# A nanobody on a helix-and-strand surface, mutation by mutation

Let's begin with the surface that the binder covered. On one side lay a helix bearing aromatic, aliphatic and polar side chains, and beside it ran strands and a short loop. This patch belonged to our target, a eukaryotic ribosomal protein/NADH dehydrogenase domain-containing protein, and the binder was a nanobody.

The target sequence: MSFAKAFSPALREIRILCSQTGPASAGTRQFIQNNYLTIKQHNPDLPVLIREATGTPARVFARFEKGQEKHVELENVPAKDVESQILKLLQA

The starting nanobody: QLQLVESGGGLVQAGGSMRLSCAASGSISFYMVGWHRQAPGKQRELVAAILNDTIRYDDSVKGRFTISRDNTKNTVYLQMNSLKVEDTAVYYCARKSVWESDQRYYWGQGTQVTVSS

Structure prediction before any mutation:
Amino acid sequence: MSFAKAFSPALREIRILCSQTGPASAGTRQFIQNNYLTIKQHNPDLPVLIREATGTPARVFARFEKGQEKHVELENVPAKDVESQILKLLQA
Amino acid sequence: QLQLVESGGGLVQAGGSMRLSCAASGSISFYMVGWHRQAPGKQRELVAAILNDTIRYDDSVKGRFTISRDNTKNTVYLQMNSLKVEDTAVYYCARKSVWESDQRYYWGQGTQVTVSS
Repeated sequence: MSFAKAFSPALREIRILCSQTGPASAGTRQFIQNNYLTIKQHNPDLPVLIREATGTPARVFARFEKGQEKHVELENVPAKDVESQILKLLQA
Repeated sequence: QLQLVESGGGLVQAGGSMRLSCAASGSISFYMVGWHRQAPGKQRELVAAILNDTIRYDDSVKGRFTISRDNTKNTVYLQMNSLKVEDTAVYYCARKSVWESDQRYYWGQGTQVTVSS
């Protein structure tokens, strides 16, 4: 089953913050490279916003219906663990 | 800003093959790079897109076209096999950054592909 097909139906927006170059964001950058196109393919109306956040720790926010928002901290998290943590976040 | 130059188009007989190239002026990491085409009187349509190792094809070209990239040359290729007259169009290379600060599509100038019967 595709990563992108397991998201909560209440999910309304994904926002990814990470450095374009810093080593602490390498896992998050690899997640983006491996998954962004697939997520957009399966969820064409879901905003996925990726912002440079030099000087700020890497993290992902998920906004759900009724104004709920959750996040996960990803600074220095290896790529394989980034994917699982983001999936847990997006399935809530 | 990342510039794109298409090449490789021309005239080919139906059933033939052709390879298009899209050379970028810099690194294509974190860009979705794609090929679009526009036949006379029709809207521009996506043909294939690549981001890192992830690839998407329009259903009309699956099994006939292959998109690939060479990071050392910052170049994206479209190998077109089993060409049909219906594939005749101007083919454009386009890119869009994954980063929020640069979300505009940027287009090459286009290269003509003409498939004769």

Every structure and binding outcome here was computed rather than measured. I'll number residues sequentially along each chain, without an antibody numbering scheme.

At the start, the binder's CDR1 and CDR2 loops lay against the target's helix around Q33, Y36 and L37, while CDR3 reached the strand carrying the target's I50, R51 and E52. Each mutant was built on, and compared with, the current lead, meaning the best design so far.

## F to K at position 30

According to the prediction, F to K at position 30 made the binder far worse at holding the target. This CDR1 phenylalanine had rested against the target's R29, I32 and Q33, and with lysine the binder could not be placed reliably. A positive charge so near the target's arginine may have been repelled. The starting design remained the lead.

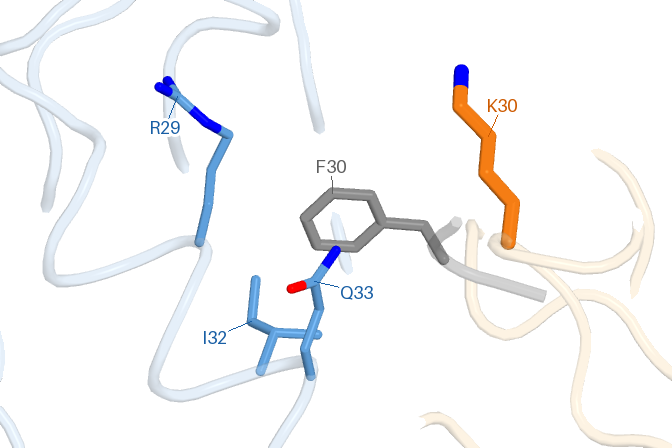
F to K at binder position 30, with the old side chain gray, the new one orange, and target R29, I32 and Q33 blue. Only one of the repeated predictions is pictured each time, with dashes for its possible hydrogen bonds; some don't hold up in repeat predictions, and the text doesn't count them.

## N to Y at position 52

In the mutant with N to Y at position 52, predicted recognition of the target was poorer. The asparagine, in CDR2, had sat against the target's Q33, whereas tyrosine gave no dependable model of the complex. Perhaps a large ring was hard to fit so close to the helix. The asparagine stayed.

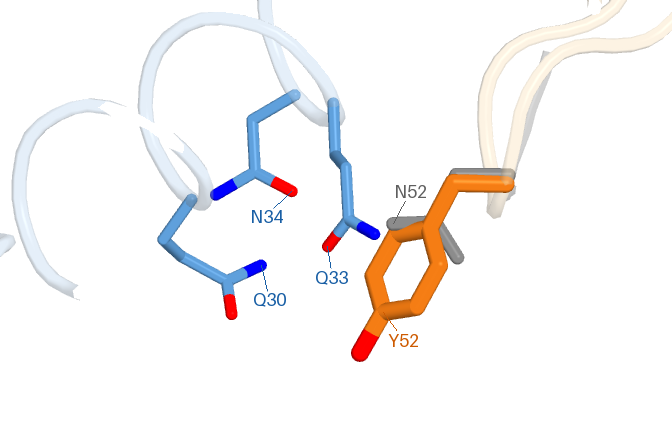
N to Y at binder position 52, beside target Q30, Q33 and N34.

## M to I at position 32 and V to M at position 33

With M to I at position 32 and V to M at position 33, the modelled interaction was reinforced. In CDR1, M32 had touched the target's Y36, and isoleucine reached both Y36 and L37, a plausible match between a branched hydrocarbon and a hydrophobic helix face. Binder residue 33 made no consistent contact before or after, though it could have acted indirectly, so the credit belonged to the pair. This mutant became the current lead.

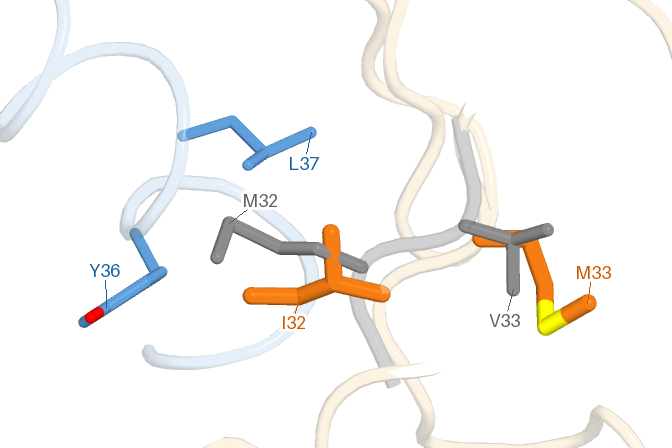
M to I at binder position 32 and V to M at position 33, with target Y36 and L37.

## L to I at position 51 and W to F at position 99

Together, L to I at position 51 and W to F at position 99 were predicted to make the binder much worse at holding the target. The CDR2 leucine had nestled among the target's Q33, Y36 and L37, and the CDR3 tryptophan had spanned its C18, Q20, I50, R51 and E52. The mutant had no reliable placement and was dropped. These swaps may look conservative, but isoleucine branches nearer the backbone and phenylalanine offers a smaller ring, so either could have spoiled the fit.

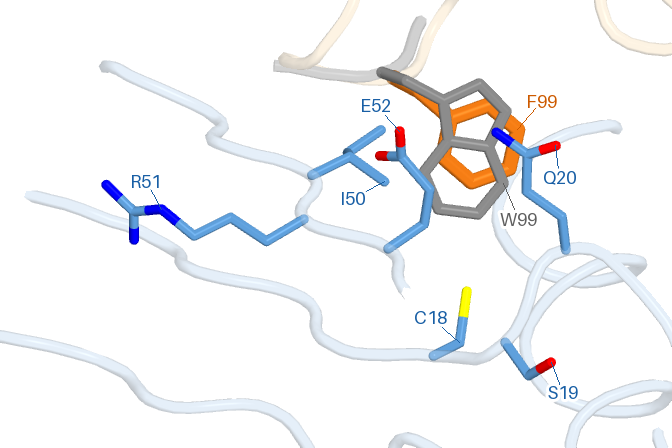
W to F at binder position 99, among target C18, S19, Q20, I50, R51 and E52.

## L to M at position 51, R to L at position 56 and W to Q at position 99

In the mutant combining L to M at position 51, R to L at position 56 and W to Q at position 99, computed recognition was poorer. Methionine kept the target's Q33 and Y36 but lost L37, while the new leucine in CDR2 touched L37 as well as the arginine's old partner, Q41. Glutamine met only the target's E52, with a hydrogen bond, and the binder's F30 also reached E52. I suspect these gains could not replace the tryptophan's broad coverage, although no mutation was isolated. None was kept.

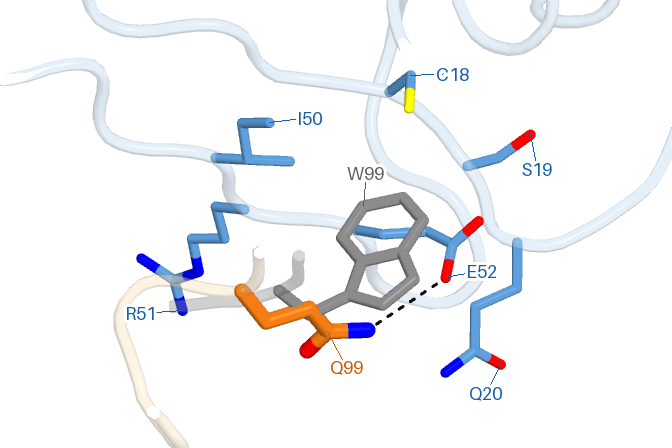
W to Q at binder position 99, among target C18, S19, Q20, I50, R51 and E52.

## I to F at position 50

After I to F at position 50, the predicted interaction was essentially undisturbed. This CDR2 residue only grazed the target's L37 in either form, so the extra bulk apparently found nothing more to cover. The lead was unchanged.

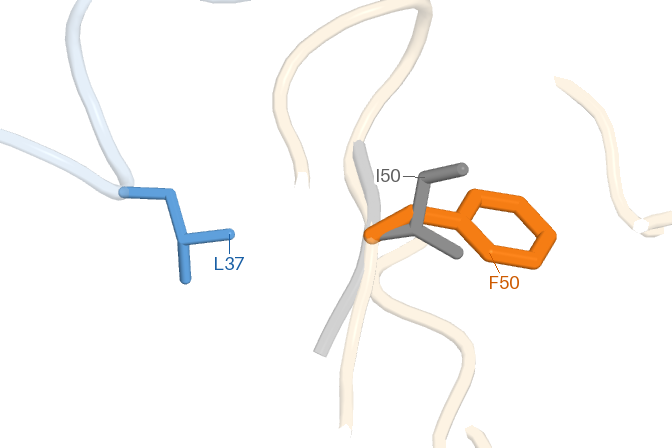
I to F at binder position 50, near target L37.

## W to N at position 99

According to the prediction, W to N at position 99 left the binder far worse at holding the target. Tryptophan had lain across the target's strands and the loop residue Q20, and with asparagine no trustworthy complex emerged. Here the mutation stood alone, so we could tie the loss to this position. A small amide presumably could not supply the packing of a wide, flat ring. The lead kept its tryptophan.

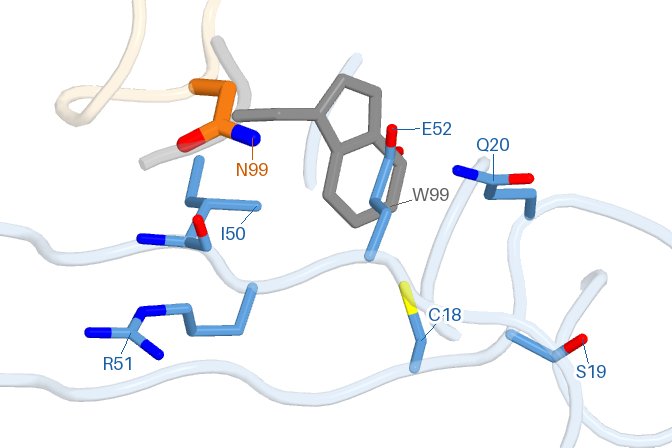
W to N at binder position 99, among target C18, S19, Q20, I50, R51 and E52.

## V to I at position 98

In the mutant with V to I at position 98, predicted recognition was intact but no better. In the current lead, this CDR3 valine touched the target's Y36 and I50, while isoleucine touched the target's I32 and I50. It looked like an even exchange of hydrophobic partners, and valine stayed.

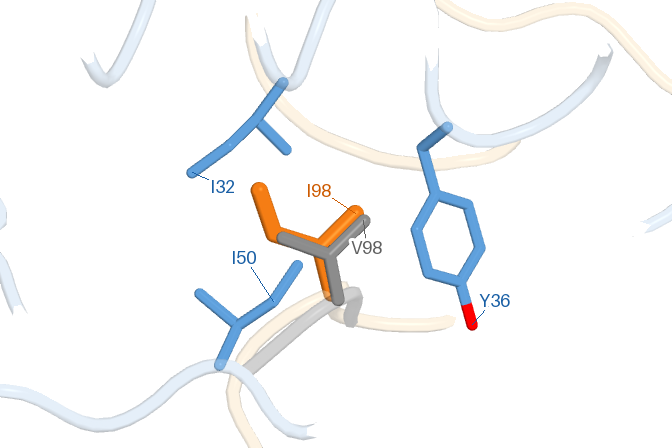
V to I at binder position 98, beside target I32, Y36 and I50.

## F to M at position 30

Changing F to M at position 30 left the computed interaction about the same. Methionine retained the target's Q33 but gave up R29 and I32, suggesting that the ring's wider contacts had brought little net benefit. The mutation was not carried forward.

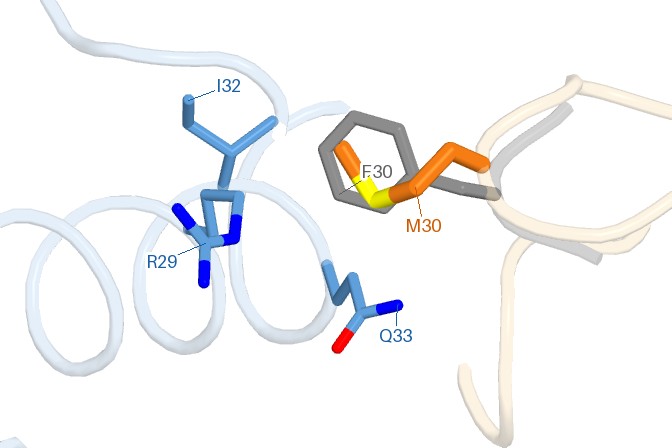
F to M at binder position 30, beside target R29, I32 and Q33.

## I to E at position 32 and A to V at position 49

By prediction, I to E at position 32 with A to V at position 49 made the binder worse at holding the target. Glutamate still lay against the target's Y36 and L37 and even added a salt bridge to K40. Binder residue 49, in CDR2, touched the target's L37 either way. Placing a charge against hydrophobic residues may have cost more than the salt bridge returned, or valine may have crowded its site. Both mutations were left behind.

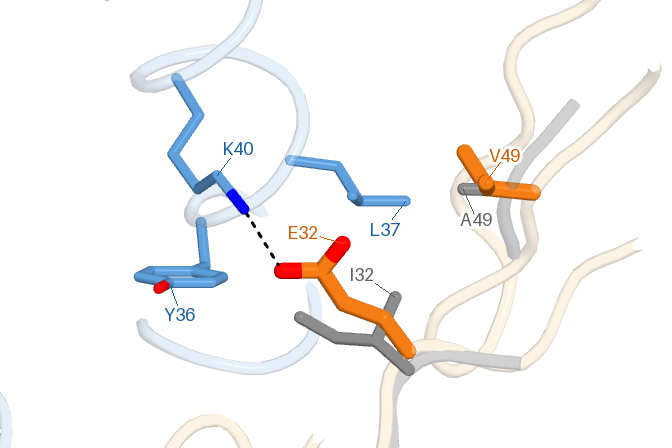
I to E at binder position 32 and A to V at position 49, with target Y36, L37 and K40.

## F to I at position 30, T to L at position 54 and W to E at position 99

In the mutant carrying F to I at position 30, T to L at position 54 and W to E at position 99, modelled recognition was far poorer. In the lead, the phenylalanine had covered the target's R29, I32 and Q33, the CDR2 threonine had hydrogen-bonded to the backbone of Q33, and the tryptophan had covered the strands. The mutant's position on the target was too uncertain to interpret. Losing tryptophan was a likely cause, given the asparagine result, but the other mutations may have contributed. The lead stood.

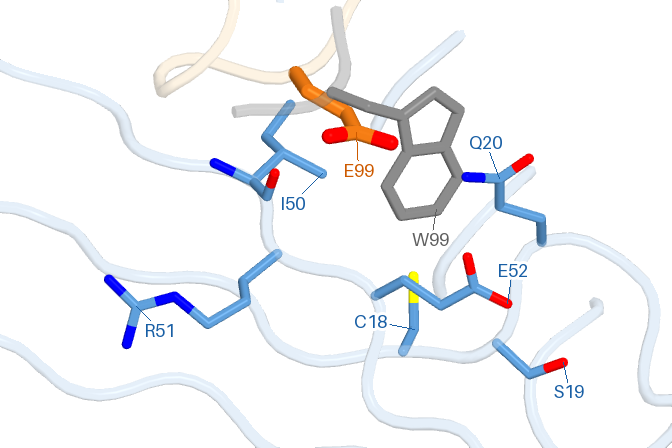
W to E at binder position 99, laid onto the earlier design's pose, with target C18, S19, Q20, I50, R51 and E52.

## F to G at position 30

Due to F to G at position 30, the predicted interaction was reinforced. The ring's contacts with the target's R29, I32 and Q33 dwindled to a light brush with Q33, so contacts did not explain the gain. Glycine may have let CDR1 settle with less strain. This mutant became the current lead.

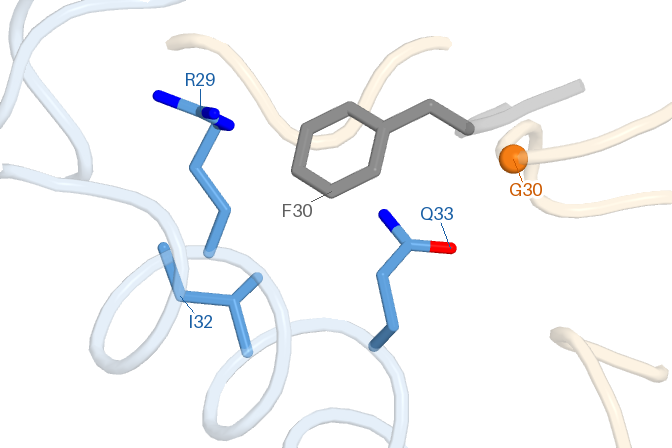
F to G at binder position 30, beside target R29, I32 and Q33.

## T to G at position 54

According to the prediction, T to G at position 54 made the binder better at holding the target. In the current lead, threonine leaned on the target's N34, whereas glycine merely skimmed L37 and T38. Again the contacts offered little explanation, though glycine's backbone freedom might have eased the turn of CDR2 beside the helix. The mutation joined the lead.

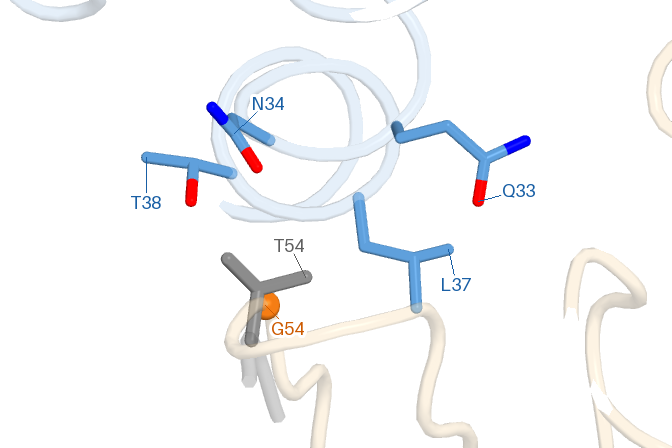
T to G at binder position 54, near target Q33, N34, L37 and T38.

## L to Q at position 51

In the mutant with L to Q at position 51, predicted recognition was much poorer. Leucine had fitted against the target's Q33, Y36 and L37, and glutamine yielded no credible binding arrangement. A polar amide probably suited this largely hydrophobic spot badly, giving up water for little in return. Leucine stayed.

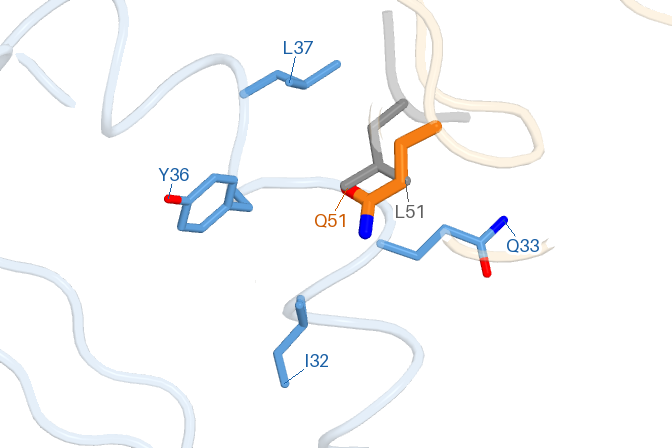
L to Q at binder position 51, with target I32, Q33, Y36 and L37.

## G to H at position 30, I to T at position 55 and Q to P at position 103

With G to H at position 30, I to T at position 55 and Q to P at position 103, the computed interaction was reinforced. By now, the glycine's backbone formed a hydrogen bond to the target's Q33. Histidine preserved it, added a side-chain hydrogen bond and rested against that same glutamine, a reasonable partner for a polar ring.

Before and after, binder residue 55 in CDR2 only grazed the target's L37 and Q41, and residue 103 in CDR3 had no lasting contact. Histidine offered the most visible explanation, but it was never tested alone. All three mutations were carried forward.

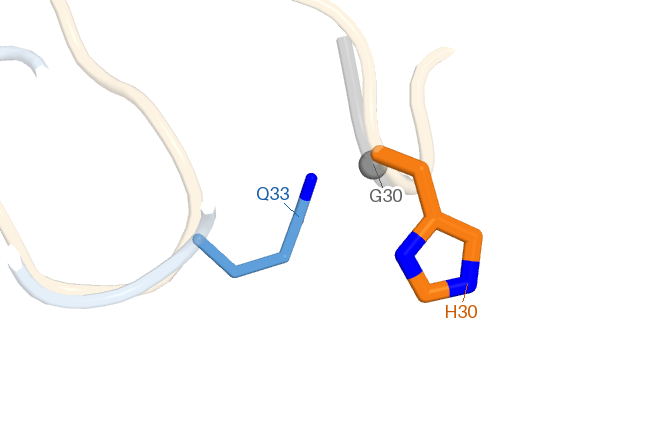
G to H at binder position 30, beside target Q33.

## I to V at position 50

I to V at position 50 was predicted to make the binder neither better nor worse at holding the target. Valine, like isoleucine, scarcely reached the target's L37. Together with the phenylalanine result, this suggested a position tolerant of hydrophobic side chains of different sizes. Isoleucine stayed.

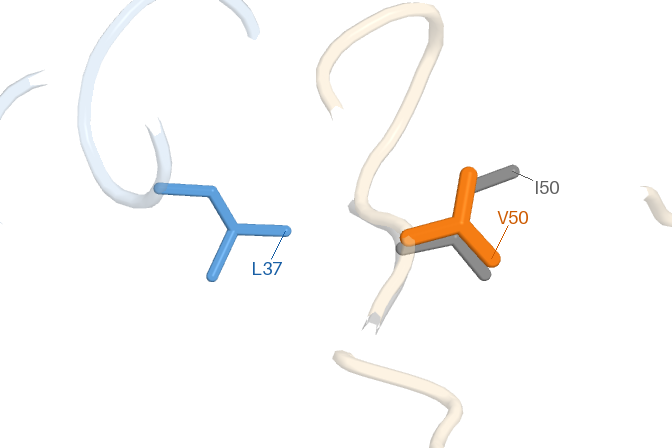
I to V at binder position 50, near target L37.

## What this target wants from a binder

The best design of the series: QLQLVESGGGLVQAGGSMRLSCAASGSISHYIMGWHRQAPGKQRELVAAILNDGTRYDDSVKGRFTISRDNTKNTVYLQMNSLKVEDTAVYYCARKSVWESDPRYYWGQGTQVTVSS

Its predicted binding was far better than that of the start, and its interface was modelled with confidence. The net mutations were F to H at position 30, M to I at position 32, V to M at position 33, T to G at position 54, I to T at position 55 and Q to P at position 103.

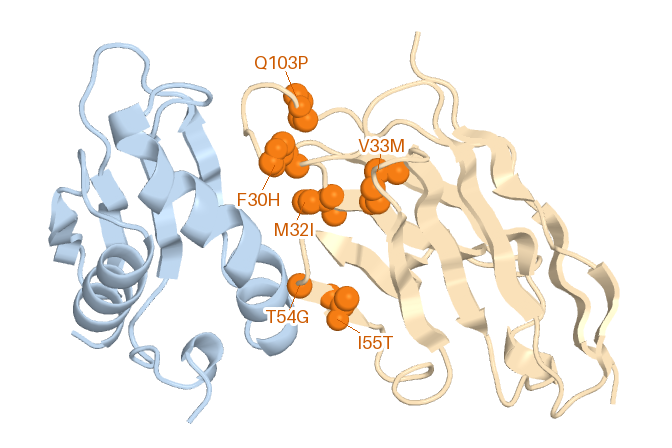
The whole final complex, with the target pale blue, the binder pale orange, and side chains that differ from the start as orange spheres.

So what should you take away? On the target's strands, the predictions favored the broad ring of tryptophan at binder position 99, with valine or isoleucine at 98. The binder's E100, which was never varied, paired backbone to backbone with the target's I50 and formed a salt bridge with its R51.

Against the target's Y36 and L37, they favored aliphatic side chains, with leucine at binder position 51, isoleucine at 32 (introduced with methionine at 33) and alanine at 49. Near the target's polar Q33 and N34, they favored small or hydrogen-bonding residues, with glycine or histidine at binder position 30, asparagine at 52 and glycine at 54. Farther along, the binder's R56 lay across the target's L37, K40 and Q41, and the backbone of the binder's Y57 hydrogen-bonded to that glutamine.

The predictions argued against replacing the binder's W99, against lysine at 30, glutamine at 51 and tyrosine at 52, and against glutamate at 32 paired with valine at 49. Overall, they favored keeping the hydrophobic center covered and meeting its rim with flexible or polar residues.